# Antibody variants against a DUF3846 domain-containing protein

Target, a DUF3846 domain-containing protein: MKLYEVGCIVKDVQPKNGEKISLEEAQALVDGYVELVHLNDDNILLCDEEGLLKHKPINTLATIQARGLGWKGSYLVGSVLFLKDKEF

Starting heavy (HC) and light (LC) chains, each numbered sequentially: VH: QVQLVQSGAEVKKPGASVKVSCKAFGYKFTHHNIHWVRQAPGQGLEWVGWIDPRHGMTRYAQKFQGRVTMTRDTSISTAYMELSRLRSDDTAVYYCARSDQYWPKTLDSWGQGTMVTVSS VL: DIQMTQSPSSVSASVGDRVTIACQASQYIDIHLNWYQQRPGKAPQLLIYAASTLQSGVPSRFSGSGSGTDFTLTINSLQPEDFATYYCQQGISGPLTFGGGTKLEIK

The two are predicted to dock like this:
Amino acid sequence: MKLYEVGCIVKDVQPKNGEKISLEEAQALVDGYVELVHLNDDNILLCDEEGLLKHKPINTLATIQARGLGWKGSYLVGSVLFLKDKEF
Amino acid sequence: QVQLVQSGAEVKKPGASVKVSCKAFGYKFTHHNIHWVRQAPGQGLEWVGWIDPRHGMTRYAQKFQGRVTMTRDTSISTAYMELSRLRSDDTAVYYCARSDQYWPKTLDSWGQGTMVTVSS
Amino acid sequence: DIQMTQSPSSVSASVGDRVTIACQASQYIDIHLNWYQQRPGKAPQLLIYAASTLQSGVPSRFSGSGSGTDFTLTINSLQPEDFATYYCQQGISGPLTFGGGTKLEIK
Repeated sequence: MKLYEVGCIVKDVQPKNGEKISLEEAQALVDGYVELVHLNDDNILLCDEEGLLKHKPINTLATIQARGLGWKGSYLVGSVLFLKDKEF
Repeated sequence: QVQLVQSGAEVKKPGASVKVSCKAFGYKFTHHNIHWVRQAPGQGLEWVGWIDPRHGMTRYAQKFQGRVTMTRDTSISTAYMELSRLRSDDTAVYYCARSDQYWPKTLDSWGQGTMVTVSS
Repeated sequence: DIQMTQSPSSVSASVGDRVTIACQASQYIDIHLNWYQQRPGKAPQLLIYAASTLQSGVPSRFSGSGSGTDFTLTINSLQPEDFATYYCQQGISGPLTFGGGTKLEIK
């Protein structure tokens, strides 16, 4: 799974305990309450539910990546975790 | 197509609990959050909370925290809302609603509503 | 919590009229505004999301506009079936909050 941070930074992330990331780990990585967004049958992203209210910066690379996977929303902000559906 | 079918009307006394069910049809139940919204007679819409059916993650409006529990059974594509310690001002129609796939805070399909009447 | 203020609380209009309903958010919500129609005795139905995007199956006489804090729903050429209460709702943050509603009565 890959963490997209503001400023075009992409990090590989491994779950602490096996193939599935826990809710607590996910919330630490996105720095907020997790919101799940489906991209296609196999891929999801996790982001801060309140990222827009918190005025987090636009994450241009995450937005492009999400749209490349079928997302039809406007834009993403803050740190965004991309993973397979089965990994959460 | 997409349909949310709720359990029937309930009449309860103050202090009791109610559990409303919401069965989903025509889509992948685990791919959309279920929100609960209530409407007191002659009044507007009030958000109660949501549940992520896949993970069971929930968020409740502050006024219901400690009195509401949202659950689901993915094997029968059904979400539940249980409200405890009922009072007369809990009398309302309770709706379940599905979030949009891409806009998680947009409610694109609604159940028919369940009337809960709390009277002494 | 983000408060949503709708105006007017009710409006009477004739078939064929243009009706405009306003919604104001207490904080910046960008385009994260939804409109719902609730006919008497029925559940709400999504009309418009993302301030201006019509939900599938919604007639083109409905339109939405605005961004930031000020939004409008416009019904062009009002029809008898448009008799309903209309709600705005912000979708930027939990808890979700709704406007107080606008009851549209057909003369």

All structures and binding outcomes here are computed predictions, and none comes from an assay.

## Trial 1: HC M to F at position 57, K to N at 105; LC I to L at 92

Problem: How does this variant compare with its parent, the starting design?

Solution: Predicted binding is weaker, so the parent stays. There, HC M57 touches target L23, LC I92 touches target L52, and HC K105 salt-bridges target E35. Losing that charge may matter, but the variant cannot be placed reliably.

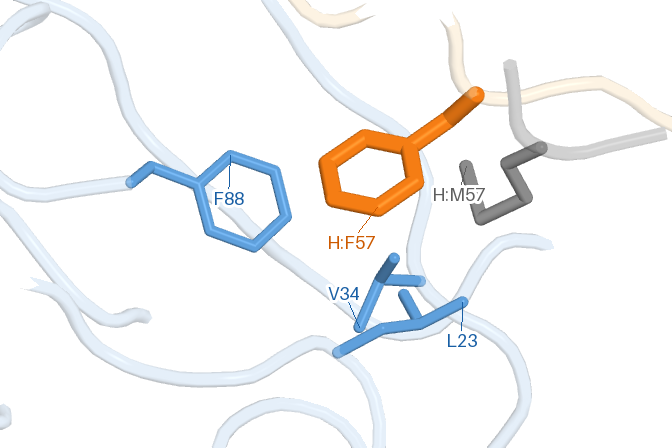
HC M (gray) to F (orange) at position 57, with target L23, V34 and F88 (blue). Dashes in these pictures mark polar contacts in a single prediction; the text counts only contacts that most of the models share.

## Trial 2: HC T to N at position 30, R to K at 54

Problem: What follows from conservative mutations in CDR-H1 and CDR-H2?

Solution: Predicted affinity rises sharply, and both mutations carry forward. HC N30 makes a backbone hydrogen bond to target H38, which threonine only grazes. HC K54 rests against target D85, giving up arginine's salt bridge there and its hydrogen bond to H38. HC Q101 also gains a bond to the target backbone. Neither mutation can be credited alone.

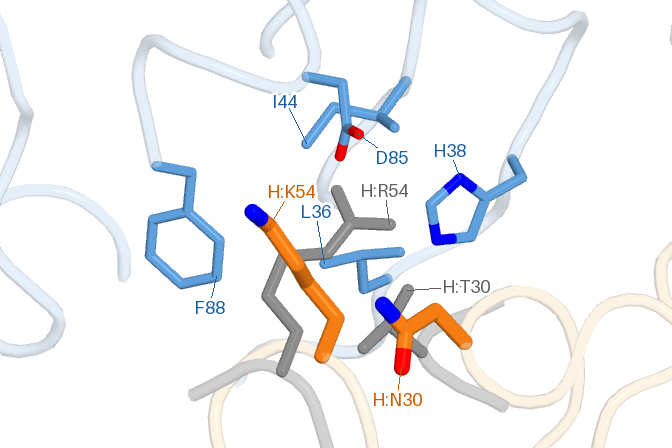
HC R to K at position 54 and T to N at 30, with target H38 and D85.

## Trial 3: HC N to G at position 30, R to Q at 59, Y to V at 102

Problem: How do smaller residues fare across the three HC loops?

Solution: Predicted affinity falls steeply, and no reliable pose emerges. In the parent, HC N30 bonds to target H38, HC R59 pairs with target E49 and E50, and HC Y102 lies against target W71 and K72. Removing both a charge and an aromatic ring plausibly undermines the interface.

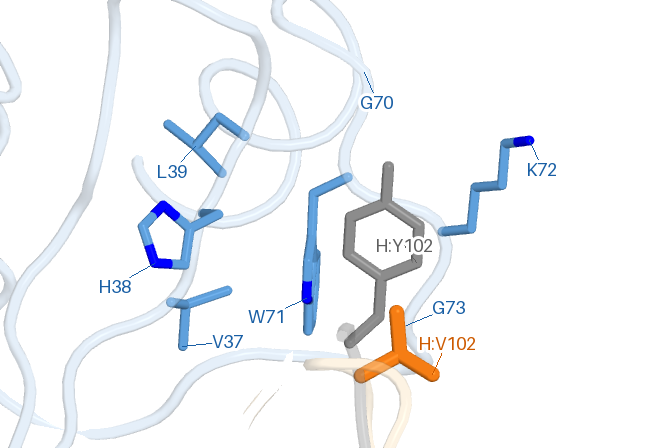
HC Y to V at position 102, with target G70, W71 and K72.

## Trial 4: LC G to S at position 94

Problem: What does an added hydroxyl do in CDR-L3?

Solution: Predicted binding is stronger, and this variant becomes the parent. Glycine hardly reaches target E49, whereas LC S94 hydrogen-bonds to it. HC K105 also gains a salt bridge to E49. A small donor appears to suit this carboxylate.

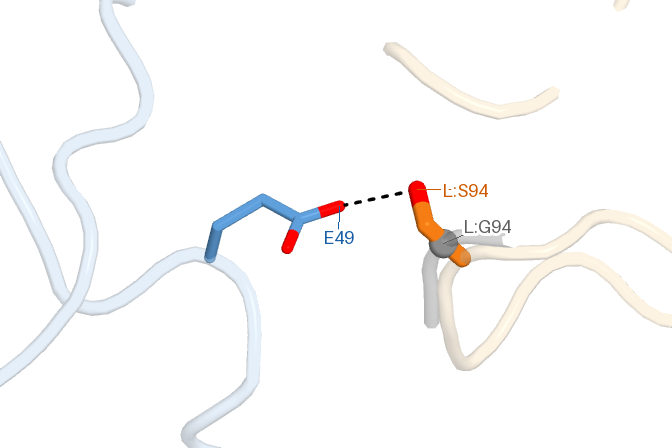
LC G to S at position 94, with target E49.

## Trial 5: HC N to T at position 30, H to K at 55; LC S to T at 94

Problem: What do these polar exchanges do?

Solution: The calculation strongly disfavors them. HC T30 loses the backbone bond to target H38, and HC K55 keeps histidine's contact with target F88 but not L23. LC T94 still bonds to target E49, although HC K105 loses its salt bridge there. The cost may be shared.

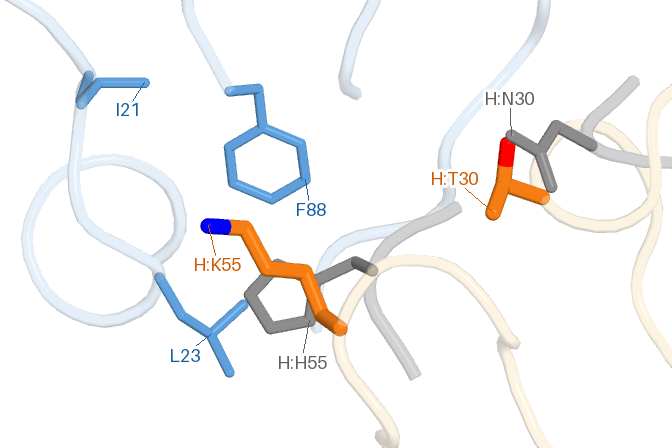
HC H to K at position 55 and N to T at 30, with target L23 and F88.

## Trial 6: HC K to R at position 54, Q to L at 101

Problem: How does a bulkier cation fare alongside a nonpolar CDR-H3 residue?

Solution: Predicted binding is much weaker. HC R54 keeps the salt bridge to target D85 but loses lysine's L36 contact and bonds to the D85 and F88 backbones. HC L101 still touches target H38 but lacks glutamine's amide for bonding to its backbone.

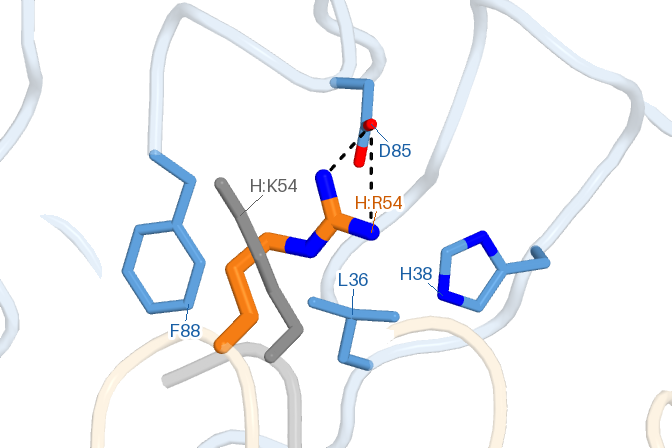
HC K to R at position 54, with target L36, D85 and F88.

## Trial 7: LC I to F at position 92, S to M at 93

Problem: What do larger hydrophobic residues do in CDR-L3?

Solution: Predicted affinity falls sharply. The two LC positions touch target L52 and L53, respectively, both before and after. Contacts do not explain the drop, though the bulk may fit poorly against this helix.

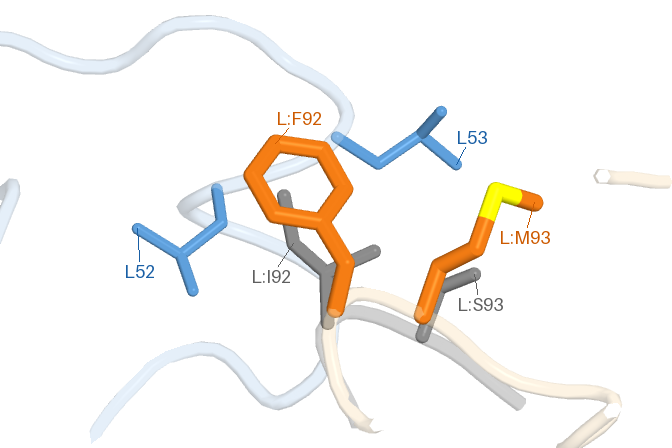
LC I to F at position 92 and S to M at 93, with target L52 and L53.

## Trial 8: LC I to L at position 92, S to A at 93

Problem: What do compact hydrophobic residues do there?

Solution: The calculation favors the pair, which joins the parent. LC L92 reaches target L53 as well as L52, and LC A93 keeps serine's L53 contact. Modest nonpolar side chains seem to match these leucines.

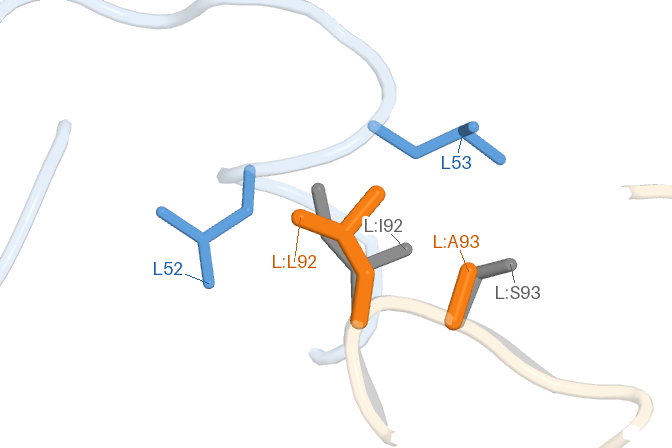
LC I to L at position 92 and S to A at 93, with target L52 and L53.

## Trial 9: HC H to G at position 55, T to Y at 58, P to A at 104

Problem: What comes of reshaping CDR-H2 and CDR-H3 together?

Solution: Predicted affinity rises, and all three mutations carry forward. HC G55 largely gives up target L23 and F88, HC A104 recedes from target E35, and HC Y58 keeps threonine's backbone bond to target Y33. Nearby, HC M57 trades target V34 for Y33 and F88. These mixed changes offer no clear explanation.

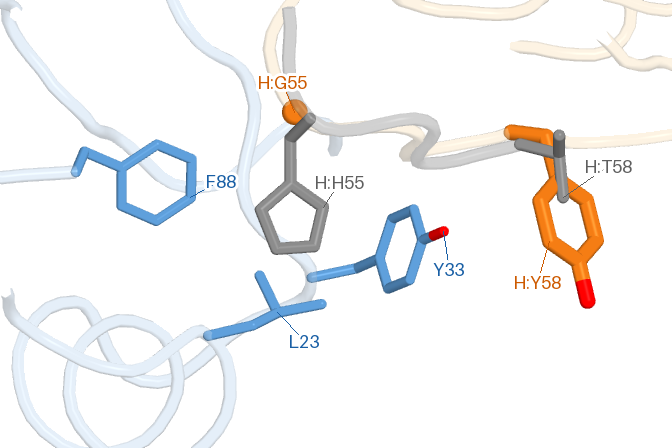
HC H to G at position 55 and T to Y at 58, with target L23, Y33 and F88.

## Trial 10: HC D to I at position 52, W to T at 103; LC Q to I at 27

Problem: How do three beta-branched residues fare?

Solution: Predicted binding is far weaker. In CDR-H3, HC W103 bonds to the target K72 backbone and covers G73 and S74, while threonine holds no lasting contact. The other two positions remain marginal, making the lost indole the likeliest cause.

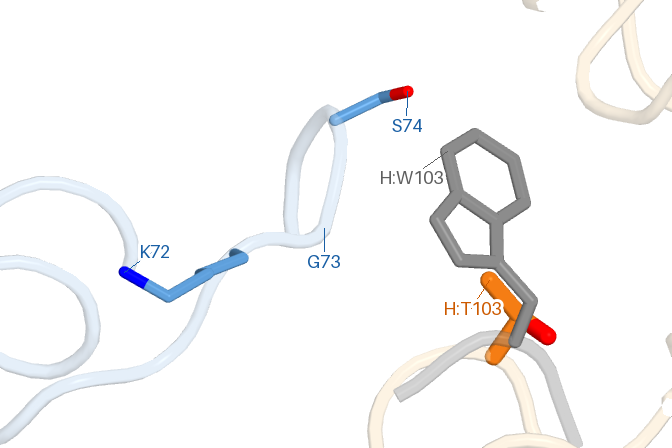
HC W to T at position 103, with target K72, G73 and S74.

## Trial 11: HC K to I at position 54, Y to V at 58

Problem: What happens when CDR-H2 becomes more aliphatic?

Solution: Predicted affinity falls greatly. HC I54 retains contact with target L36 but cannot reproduce lysine's salt bridge or hydrogen bond to D85. HC V58 loses the backbone bond to target Y33. Either loss could contribute.

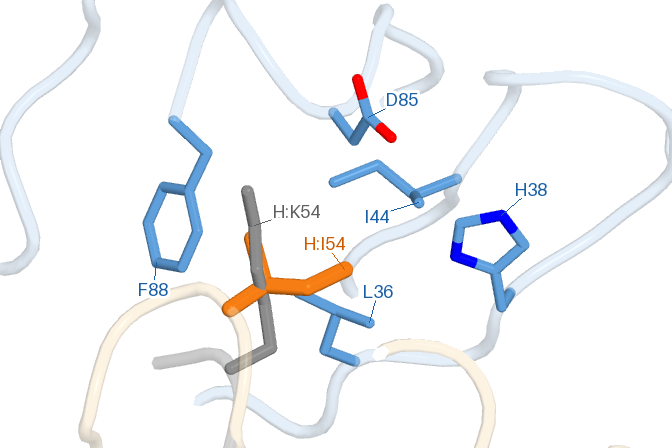
HC K to I at position 54, with target L36 and D85.

## Trial 12: HC Y to T at position 58, K to H at 105

Problem: How does the starting threonine combine with a CDR-H3 histidine?

Solution: The pair is heavily disfavored by the calculation. Mostly neutral HC H105 hydrogen-bonds to target E49 but lacks lysine's salt bridges to E35 and E49. HC T58 loses the bond to target Y33, although it makes that bond in an earlier parent.

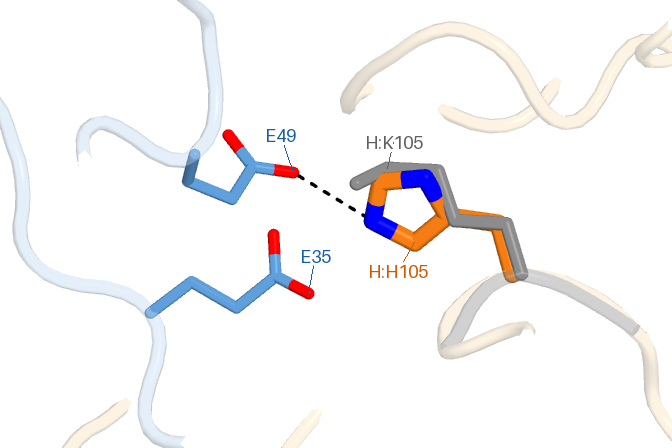
HC K to H at position 105, with target E35 and E49.

## Trial 13: HC D to E at position 52, K to R at 105; LC H to F at 32

Problem: What do larger residues of similar charge do?

Solution: Predicted affinity is essentially unchanged, and the parent stays. HC R105 pairs with target E35 but no longer E49. HC E52 now packs against target L36, and LC F32 in CDR-L1 adds target S74 and Y75 to its L52 contact. Gains and losses may cancel.

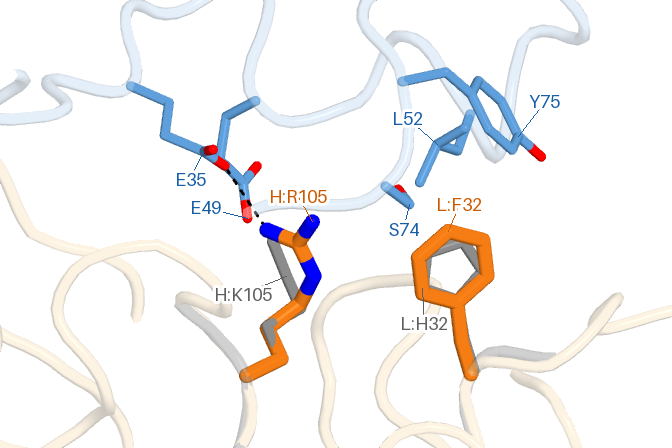
LC H to F at position 32 and HC K to R at 105, with target E35, E49, L52 and Y75.

## Trial 14: HC K to H at position 28, K to N at 54, R to S at 59

Problem: What follows when polar residues replace three cations?

Solution: Predicted binding weakens greatly, with no dependable pose. In the parent, these HC residues salt-bridge target D41, D85 and the E49/E50 pair, respectively, suggesting that charge complementarity matters.

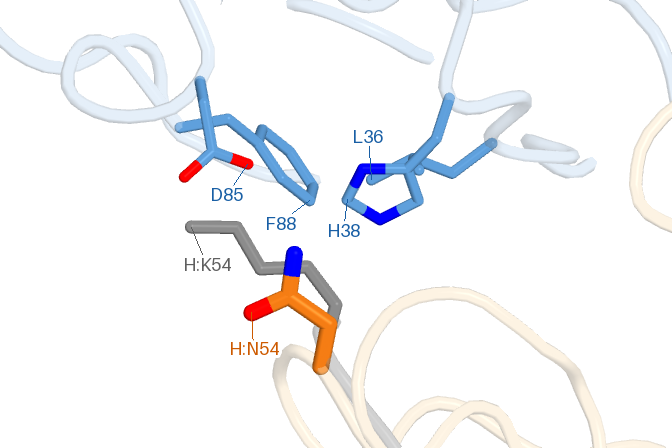
HC K to N at position 54, overlaid on the parent's pose, with target L36 and D85.

## Trial 15: HC D to S at position 52, R to Y at 59

Problem: How do hydroxyls compare with charges in CDR-H2?

Solution: The calculation strongly disfavors them. HC Y59 touches target E49 and hydrogen-bonds to E50, but both of arginine's salt bridges disappear. HC S52 loses only a glancing contact with target L36.

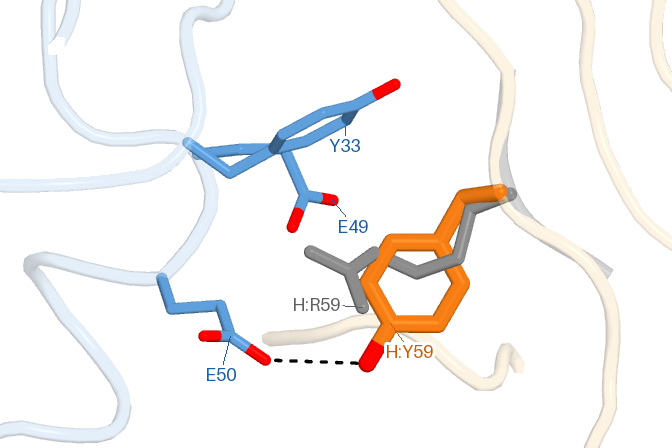
HC R to Y at position 59, with target E49 and E50.

## Trial 16: HC N to L at position 30, R to G at 59

Problem: What do leucine and glycine do at these polar positions?

Solution: Predicted affinity falls steeply. HC L30 preserves the backbone bond to target H38, whereas HC G59 abandons target E49 and E50. The missing arginine probably accounts for much of the drop.

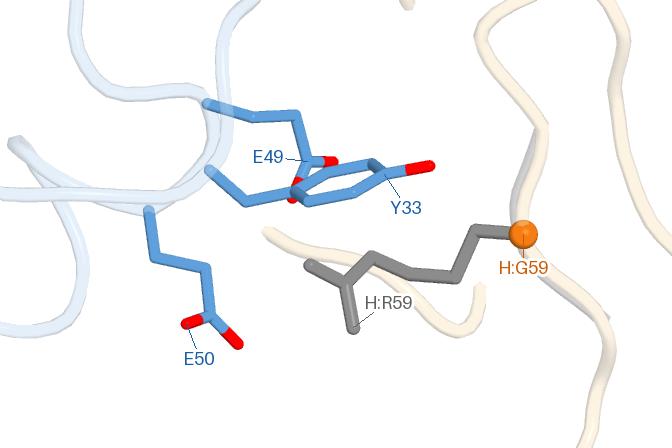
HC R to G at position 59, with target E49 and E50.

## What the predictions favor

The best design combines trials 2, 4, 8 and 9, with far stronger predicted binding than the start: VH: QVQLVQSGAEVKKPGASVKVSCKAFGYKFNHHNIHWVRQAPGQGLEWVGWIDPKGGMYRYAQKFQGRVTMTRDTSISTAYMELSRLRSDDTAVYYCARSDQYWAKTLDSWGQGTMVTVSS VL: DIQMTQSPSSVSASVGDRVTIACQASQYIDIHLNWYQQRPGKAPQLLIYAASTLQSGVPSRFSGSGSGTDFTLTINSLQPEDFATYYCQQGLASPLTFGGGTKLEIK

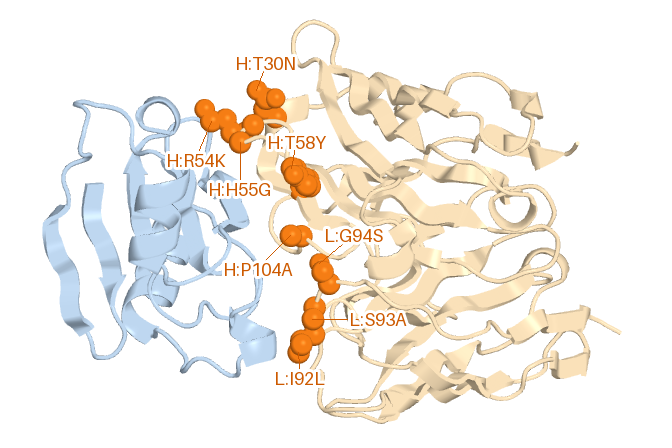
The final complex, with target pale blue, binder pale orange and side chains differing from the start as orange spheres.

The predictions favor cations facing the target's acids: HC K54 at D85, HC R59 at E49 and E50, and HC K105 at E35 and E49, with HC K28 also reaching D41. Lysine appears preferable at HC 54, while arginine may be tolerated at HC 105.

They also favor aromatic HC Y102 and W103 along the target's G70–S74 loop, and hydrogen bonds from HC N30 and Q101 to target H38 and from the HC Y58 backbone to target Y33. Compact LC L92 and A93 suit target L52 and L53, and the LC S94 hydroxyl suits target E49.

Variants that neutralize the cations, shrink the CDR-H3 aromatics or add bulk at LC 92 and 93 are disfavored. Only LC S94 is tested alone, so the other preferences are inferred from combined mutations.